The target is a DprA winged helix domain-containing protein from the Terrabacteria group.

Target sequence: MKLPNKVITYKESLLAKFPIVLAILKDQEIAVDLLYKKMKSKVDDIGEFMEIMDCLYALGKIELDVKKGVIRYVA

Starting nanobody sequence: QLQLVESGGGLVQAGGSMRLSCAASGTISRYTMGWHRQAPGKQRELVARIISGLMDYDDSVKGRFTISRDNTKNTVYLQMNSLKVEDTAVYYCAAGPILDVRDLRGTPYWGQGTQVTVSS

Structure prediction before any mutation:
Amino acid sequence: MKLPNKVITYKESLLAKFPIVLAILKDQEIAVDLLYKKMKSKVDDIGEFMEIMDCLYALGKIELDVKKGVIRYVA
Amino acid sequence: QLQLVESGGGLVQAGGSMRLSCAASGTISRYTMGWHRQAPGKQRELVARIISGLMDYDDSVKGRFTISRDNTKNTVYLQMNSLKVEDTAVYYCAAGPILDVRDLRGTPYWGQGTQVTVSS
């Protein structure tokens, strides 16, 4: 079960994964499916991975380059 | 500009199946493509999305709905099985870099919608 009974516990788990994703993206632009493969052992499922991506995008920390098909870090 | 046109909606009995199609005016292979729905009096919600080979579904439709795309036809599909009355909504096709409805940094392309009505 990937969702805990307490919002604080789930949010703390999700937030802890933001730096892991950003560390990968600071070193390279990467296709979204390859990024998921690198994160697969760190996330419960694709839904959690996409939620991390949604949050980082909303915070302005990543963007999708549709032309190249890659995710990149936004400094 | 990318234009999206939905089709395939209509009336179906509960327990039935329906397939929605979304024809795009251009290449869709590098977009996140998705389906949202809006029931009367409710906010539009993400149902399913596909990016590259990754598919993500709302919990309410997992195991019943399947998103797919045919890049050679620039078309996205939503196969809906085991339909329930609560699936009644207008279904919208969308394309964008990320299909988060809270996205203030970009505007997804939207279709005009197709009505799906599930009767008991």

Every structure and binding outcome here comes from prediction, and none has been measured.

## T32→E and L54→E

We begin with T32→E and L54→E in the nanobody, and relative to the starting design, predicted binding deteriorates. Binder L54, in CDR2, nestles against target V32, D33, Y36 and I46, while binder T32, in CDR1, just grazes target L64. The variant cannot be placed reliably on the target. A carboxylate probably suits neither that largely hydrophobic patch nor its aspartate, though either mutation could be responsible. The starting design remains the current lead.

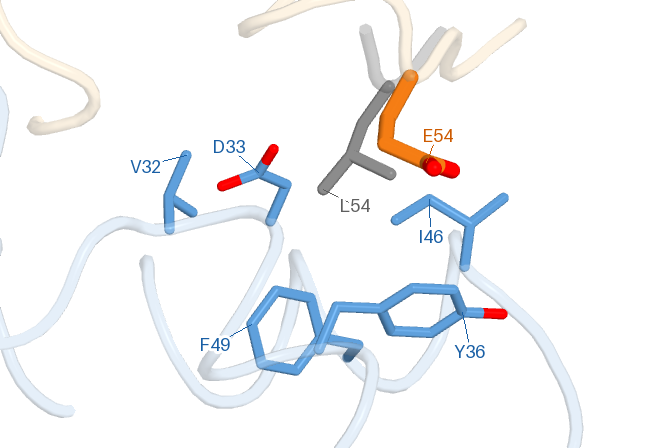
L54→E laid onto the earlier pose, with the old side chain gray, the new one orange, and target V32, D33, Y36, I46 and F49 blue. Dashes in these pictures mark polar contacts in a single prediction; the description keeps to bonds found in a majority of the models.

## L54→M and G106→A

Owing to L54→M and G106→A, the modelled complex weakens. Methionine keeps binder position 54 hydrophobic, but trades the branched shape resting on target Y36 and its neighbors for a flexible chain. Binder G106, in CDR3, has no lasting target contact, although alanine could restrict the loop. With no dependable pose, we cannot separate these effects, and we keep neither mutation.

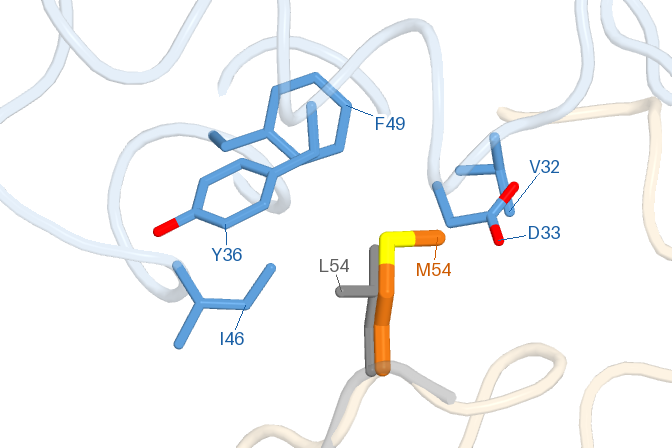
L54→M laid onto the earlier pose, beside target V32, D33, Y36, I46 and F49.

## I51→L and M55→T

According to the prediction, the variant with I51→L and M55→T binds worse than the current lead. In the binder's CDR2, I51 leans on target V32 and M55 brushes target I46. Leucine moves a branch point, and threonine is shorter and more polar than methionine. Either might disturb the loop's fit, but no clear binding arrangement emerges, and both are dropped.

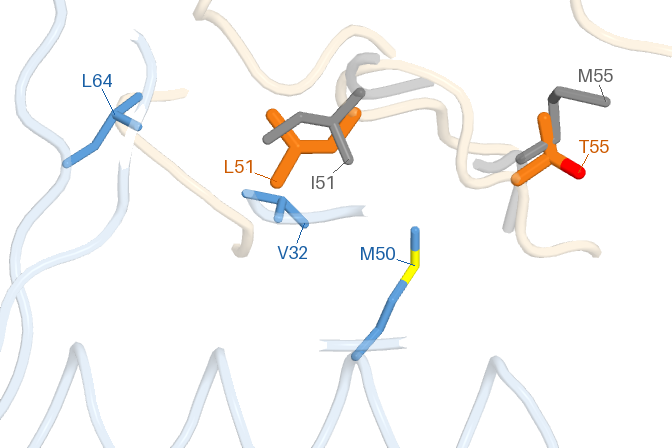
I51→L and M55→T, with target V32, M50 and L64.

## D56→V and P97→F

When it comes to D56→V and P97→F, computed binding gets worse. Binder D56, in CDR2, lies against target M50, and binder P97, in CDR3, against target L64. Hydrophobic replacements sound reasonable for such partners, yet the variant finds no convincing pose. Perhaps phenylalanine is too large, or the loop needs proline's rigidity. The current lead stands.

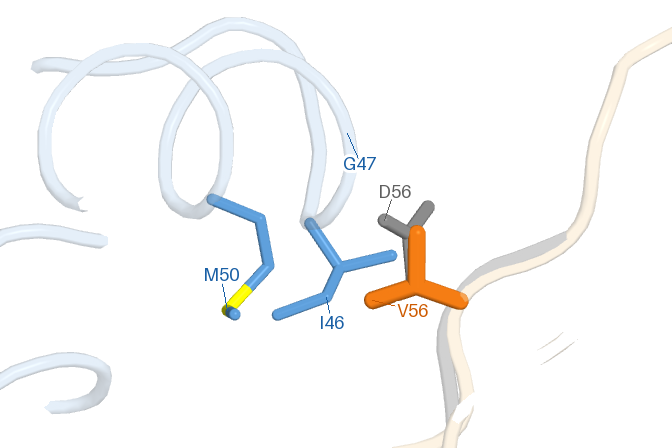
D56→V laid onto the earlier pose, near target I46, G47 and M50.

## R30→W and D103→G

The predicted outcome for R30→W with D103→G, compared with the current lead, is a gain. Binder R30, in CDR1, runs along the target loop of V66, K67 and K68, hydrogen-bonding to the K67 backbone. Tryptophan gives up that bond and settles on target V66 and G69. A broad, neutral ring may suit this lysine-bearing loop better than another positive charge.

In CDR3, binder position 103 makes no steady contact before or after, while binder D100 picks up target Y57. Glycine could therefore be helping indirectly, so the credit belongs to the pair. We carry both forward.

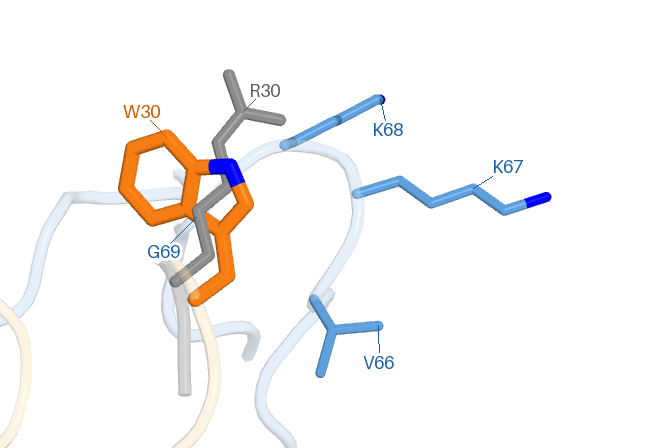
R30→W, with target V66, K67, K68 and G69.

## S52→I and G53→N

The outcome of S52→I and G53→N for target engagement is a large predicted loss. Both of these CDR2 residues hydrogen-bond to target D33, with G53 using its backbone. Isoleucine has no hydroxyl to offer, and asparagine may resist a turn that glycine allows. That remains an inference, since the variant has no trustworthy pose. We leave both behind.

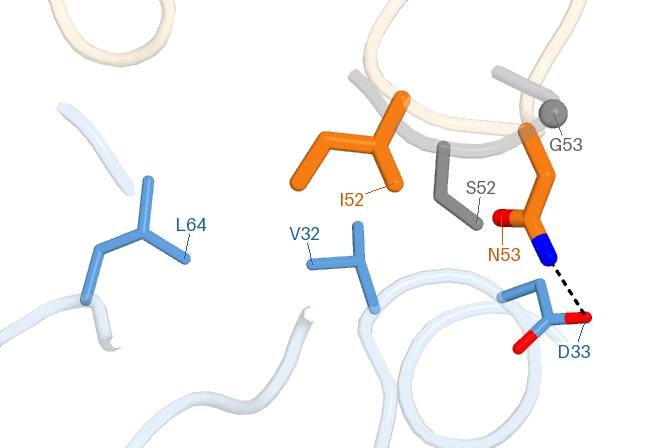
S52→I and G53→N, with target V32, D33 and L64.

## I98→M

Next is I98→M, and relative to the current lead, predicted binding improves. Binder I98, in CDR3, touches target Y57, L64 and I71, whereas methionine retains only Y57 of these. The contacts alone do not explain the gain, though an unbranched chain may settle more comfortably against the aromatic ring. M98 joins W30 and G103 in the current lead.

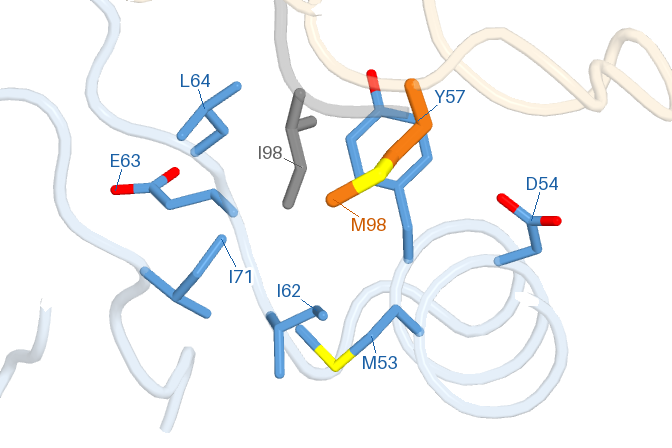
I98→M, with target residues including M53, D54, Y57, L64 and I71.

## T32→L and R105→Y

With T32→L and R105→Y, the computed complex weakens. Binder R105, in CDR3, hydrogen-bonds to the backbones of target Y57 and I62, bonds to Y57 through its own backbone, and lies across Y57, A58 and G60. Tyrosine merely skims Y57 and A58. Leucine at binder position 32 adds only a glancing touch on target M50 to the one on L64. Losing arginine's hydrogen bonds is a plausible cause, although this pair does not isolate it. Neither mutation stays.

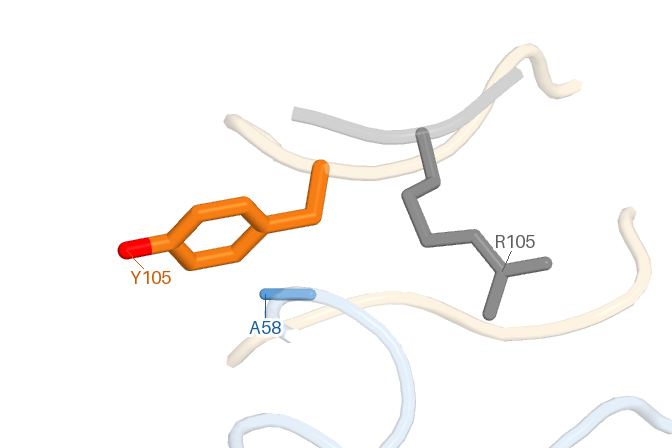
R105→Y near target A58, with the old binder laid onto the new pose.

## W30→M

The W30→M variant is predicted to bind worse than the current lead. Here the binder's tryptophan spans target V66, K68 and G69, while methionine reaches only V66. This suggests that hydrophobicity alone is insufficient and that the ring's breadth matters, which also fits the earlier replacement of arginine. We keep W30.

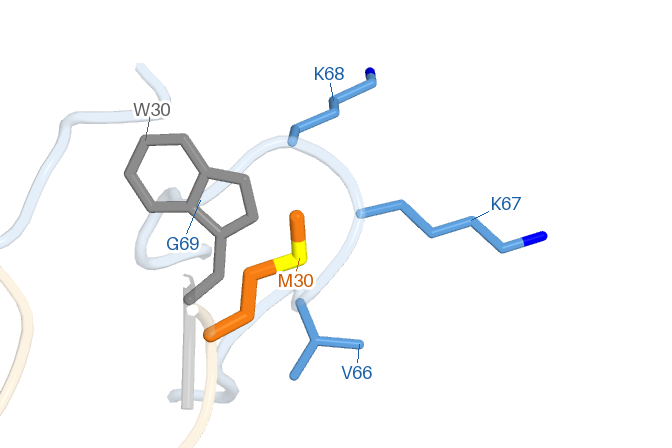
W30→M, with target V66, K67, K68 and G69.

## L54→V

Now, with L54→V, modelled binding gets much worse. The binder's leucine reaches target V32, D33, Y36 and I46, but with valine the nanobody has no well-defined placement. Valine is shorter and branches next to the backbone, so it probably cannot fill the same space. Alongside the glutamate and methionine variants, this single mutation points to a preference for leucine's particular shape. L54 stays.

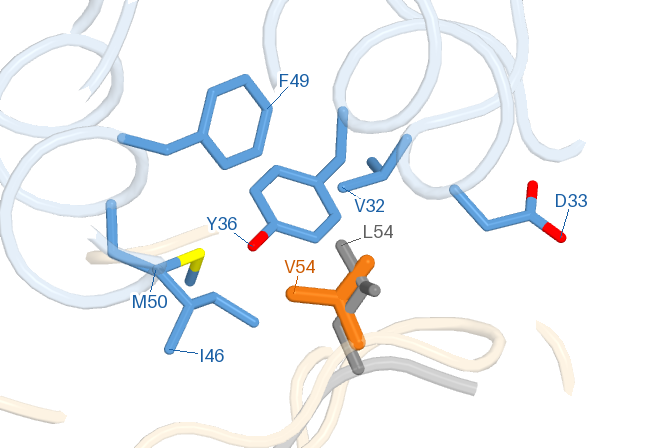
L54→V, with target V32, D33, Y36, I46, F49 and M50.

## Y31→F

Against the current lead, the predicted result for Y31→F is a wash. This CDR1 residue rests on target V66 with either ring, so the tyrosine hydroxyl appears to contribute little. The current lead keeps Y31.

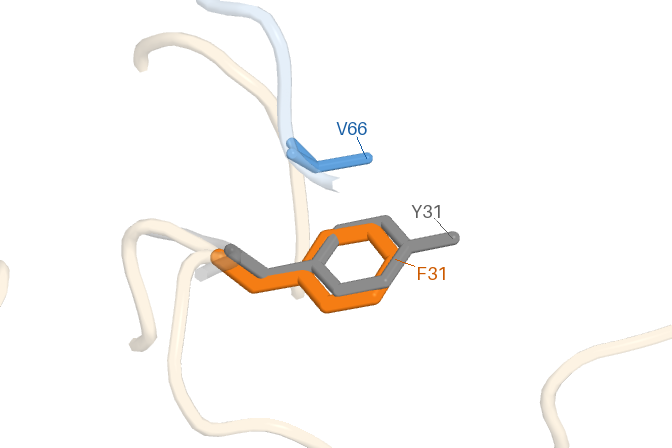
Y31→F beside target V66.

## I51→V and S52→D

For I51→V together with S52→D, the computed outcome is a loss. Binder I51 contacts target V32, M50 and L64, and the smaller valine lets go of L64. Aspartate at binder position 52 still touches target D33, but replaces serine's hydrogen bond with two negative charges close together. Both changes could hurt, and neither is retained.

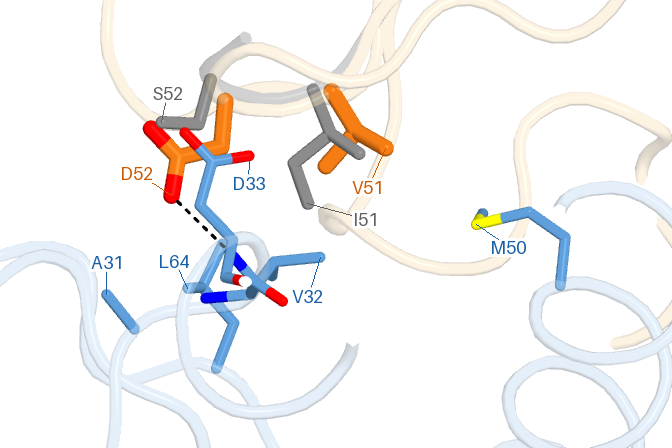
I51→V and S52→D, with target A31, V32, D33, M50 and L64.

## L104→V

We turn to L104→V, where predicted binding deteriorates relative to the current lead. Binder L104, in CDR3, sits against target A58, and valine holds no consistent contact. The shorter side chain apparently cannot bridge the gap to that small helix residue, so leucine remains.

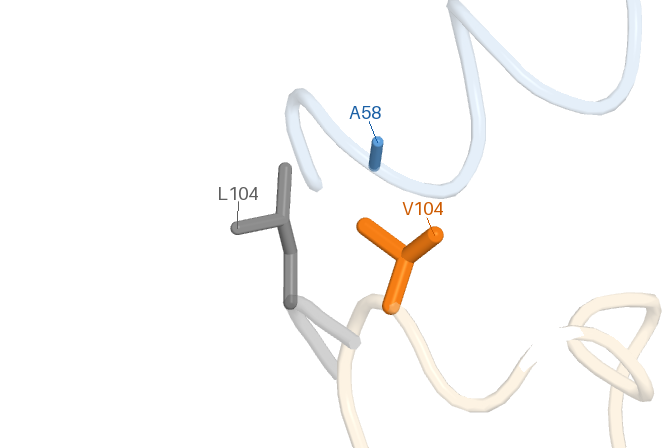
L104→V near target A58.

## S52→E

Owing to S52→E, the modelled complex weakens sharply. The binder's glutamate reaches target V32, but loses serine's hydrogen bond to target D33 and brings a like charge near it. Taken with the isoleucine and aspartate variants, this suggests that the site needs a small, neutral hydrogen-bond donor. We keep S52.

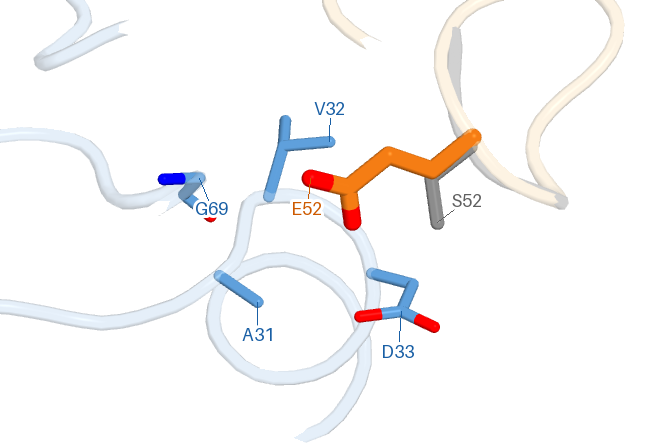
S52→E, with target A31, V32, D33 and G69.

## T32→I

According to the prediction, the T32→I variant binds far worse than the current lead. The binder's threonine only grazes target L64, while isoleucine makes fuller contact, so the contacts do not account for the loss. Glutamate and leucine, both in losing pairs, are also larger than threonine, which may mean that room is limited. T32 stays.

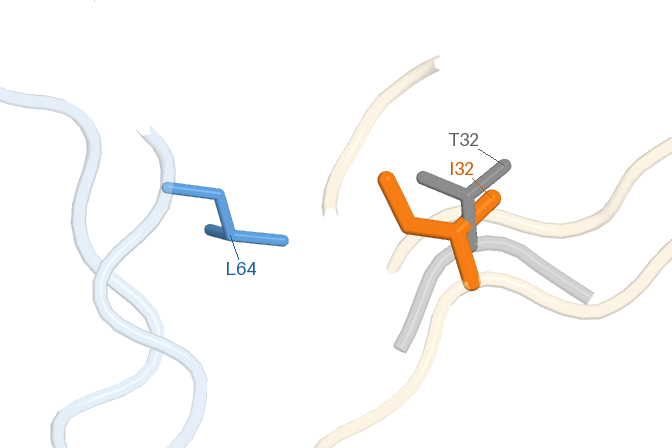
T32→I beside target L64.

## D100→R

When it comes to D100→R, predicted binding gets better. Binder D100, in CDR3, holds a negative charge close to target D54. Arginine lies against that aspartate instead, and relief of repulsion is the likely benefit, although no salt bridge is evident. Elsewhere, binder S52, M98 and L104 gain packing against target D33, D54 and G60, respectively. Binder L54 loses its packing against target D33, as does binder R105 against target Y57. We carry R100 forward.

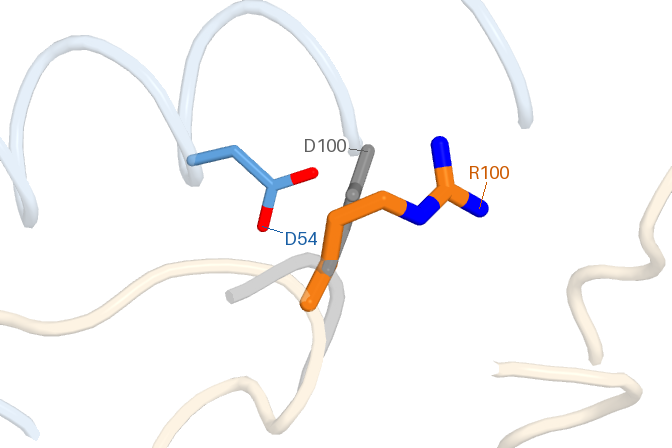
D100→R beside target D54.

## The resulting design

The best design overall combines R30→W, I98→M, D100→R and D103→G. It is predicted to bind far better than the start, with a confidently modelled interface.

Final sequence: QLQLVESGGGLVQAGGSMRLSCAASGTISWYTMGWHRQAPGKQRELVARIISGLMDYDDSVKGRFTISRDNTKNTVYLQMNSLKVEDTAVYYCAAGPMLRVRGLRGTPYWGQGTQVTVSS

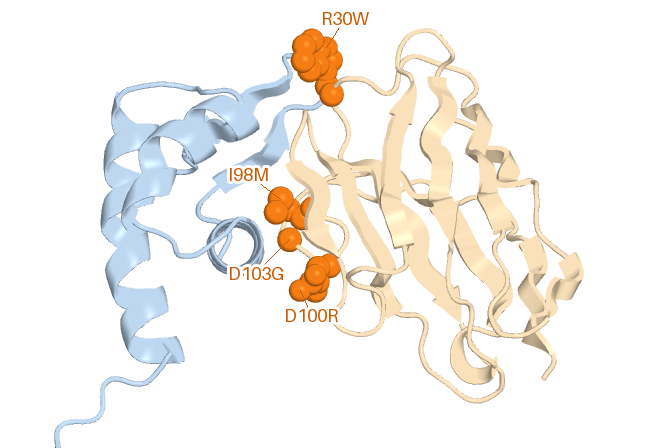
The whole final complex, with the target pale blue, the binder pale orange, and side chains that differ from the start as orange spheres.

So what does this target want? In the binder's CDR1, the predictions favor a broad aromatic at position 30, covering target V66, K68 and G69. They accept tyrosine or phenylalanine at 31 and prefer threonine to the larger residues tried at 32.

In CDR2, they favor serine at 52, hydrogen-bonded to target D33, and leucine at 54, against target Y36 and F49. The best design also keeps binder I51 against target V32, M50 and L64, and a salt bridge, never varied here, from binder R49 to target D54.

In CDR3, they favor methionine at 98 against target M53, D54 and Y57, arginine at 100 beside target D54, and leucine's reach at 104. Arginine at 105, whose backbone bonds to target Y57, looks worth keeping, though that evidence comes from paired mutations.

Above all, the predictions favor keeping negative charge away from target D33 and D54, avoiding extra bulk at binder position 32, and not shortening the binder's leucines at 54 and 104.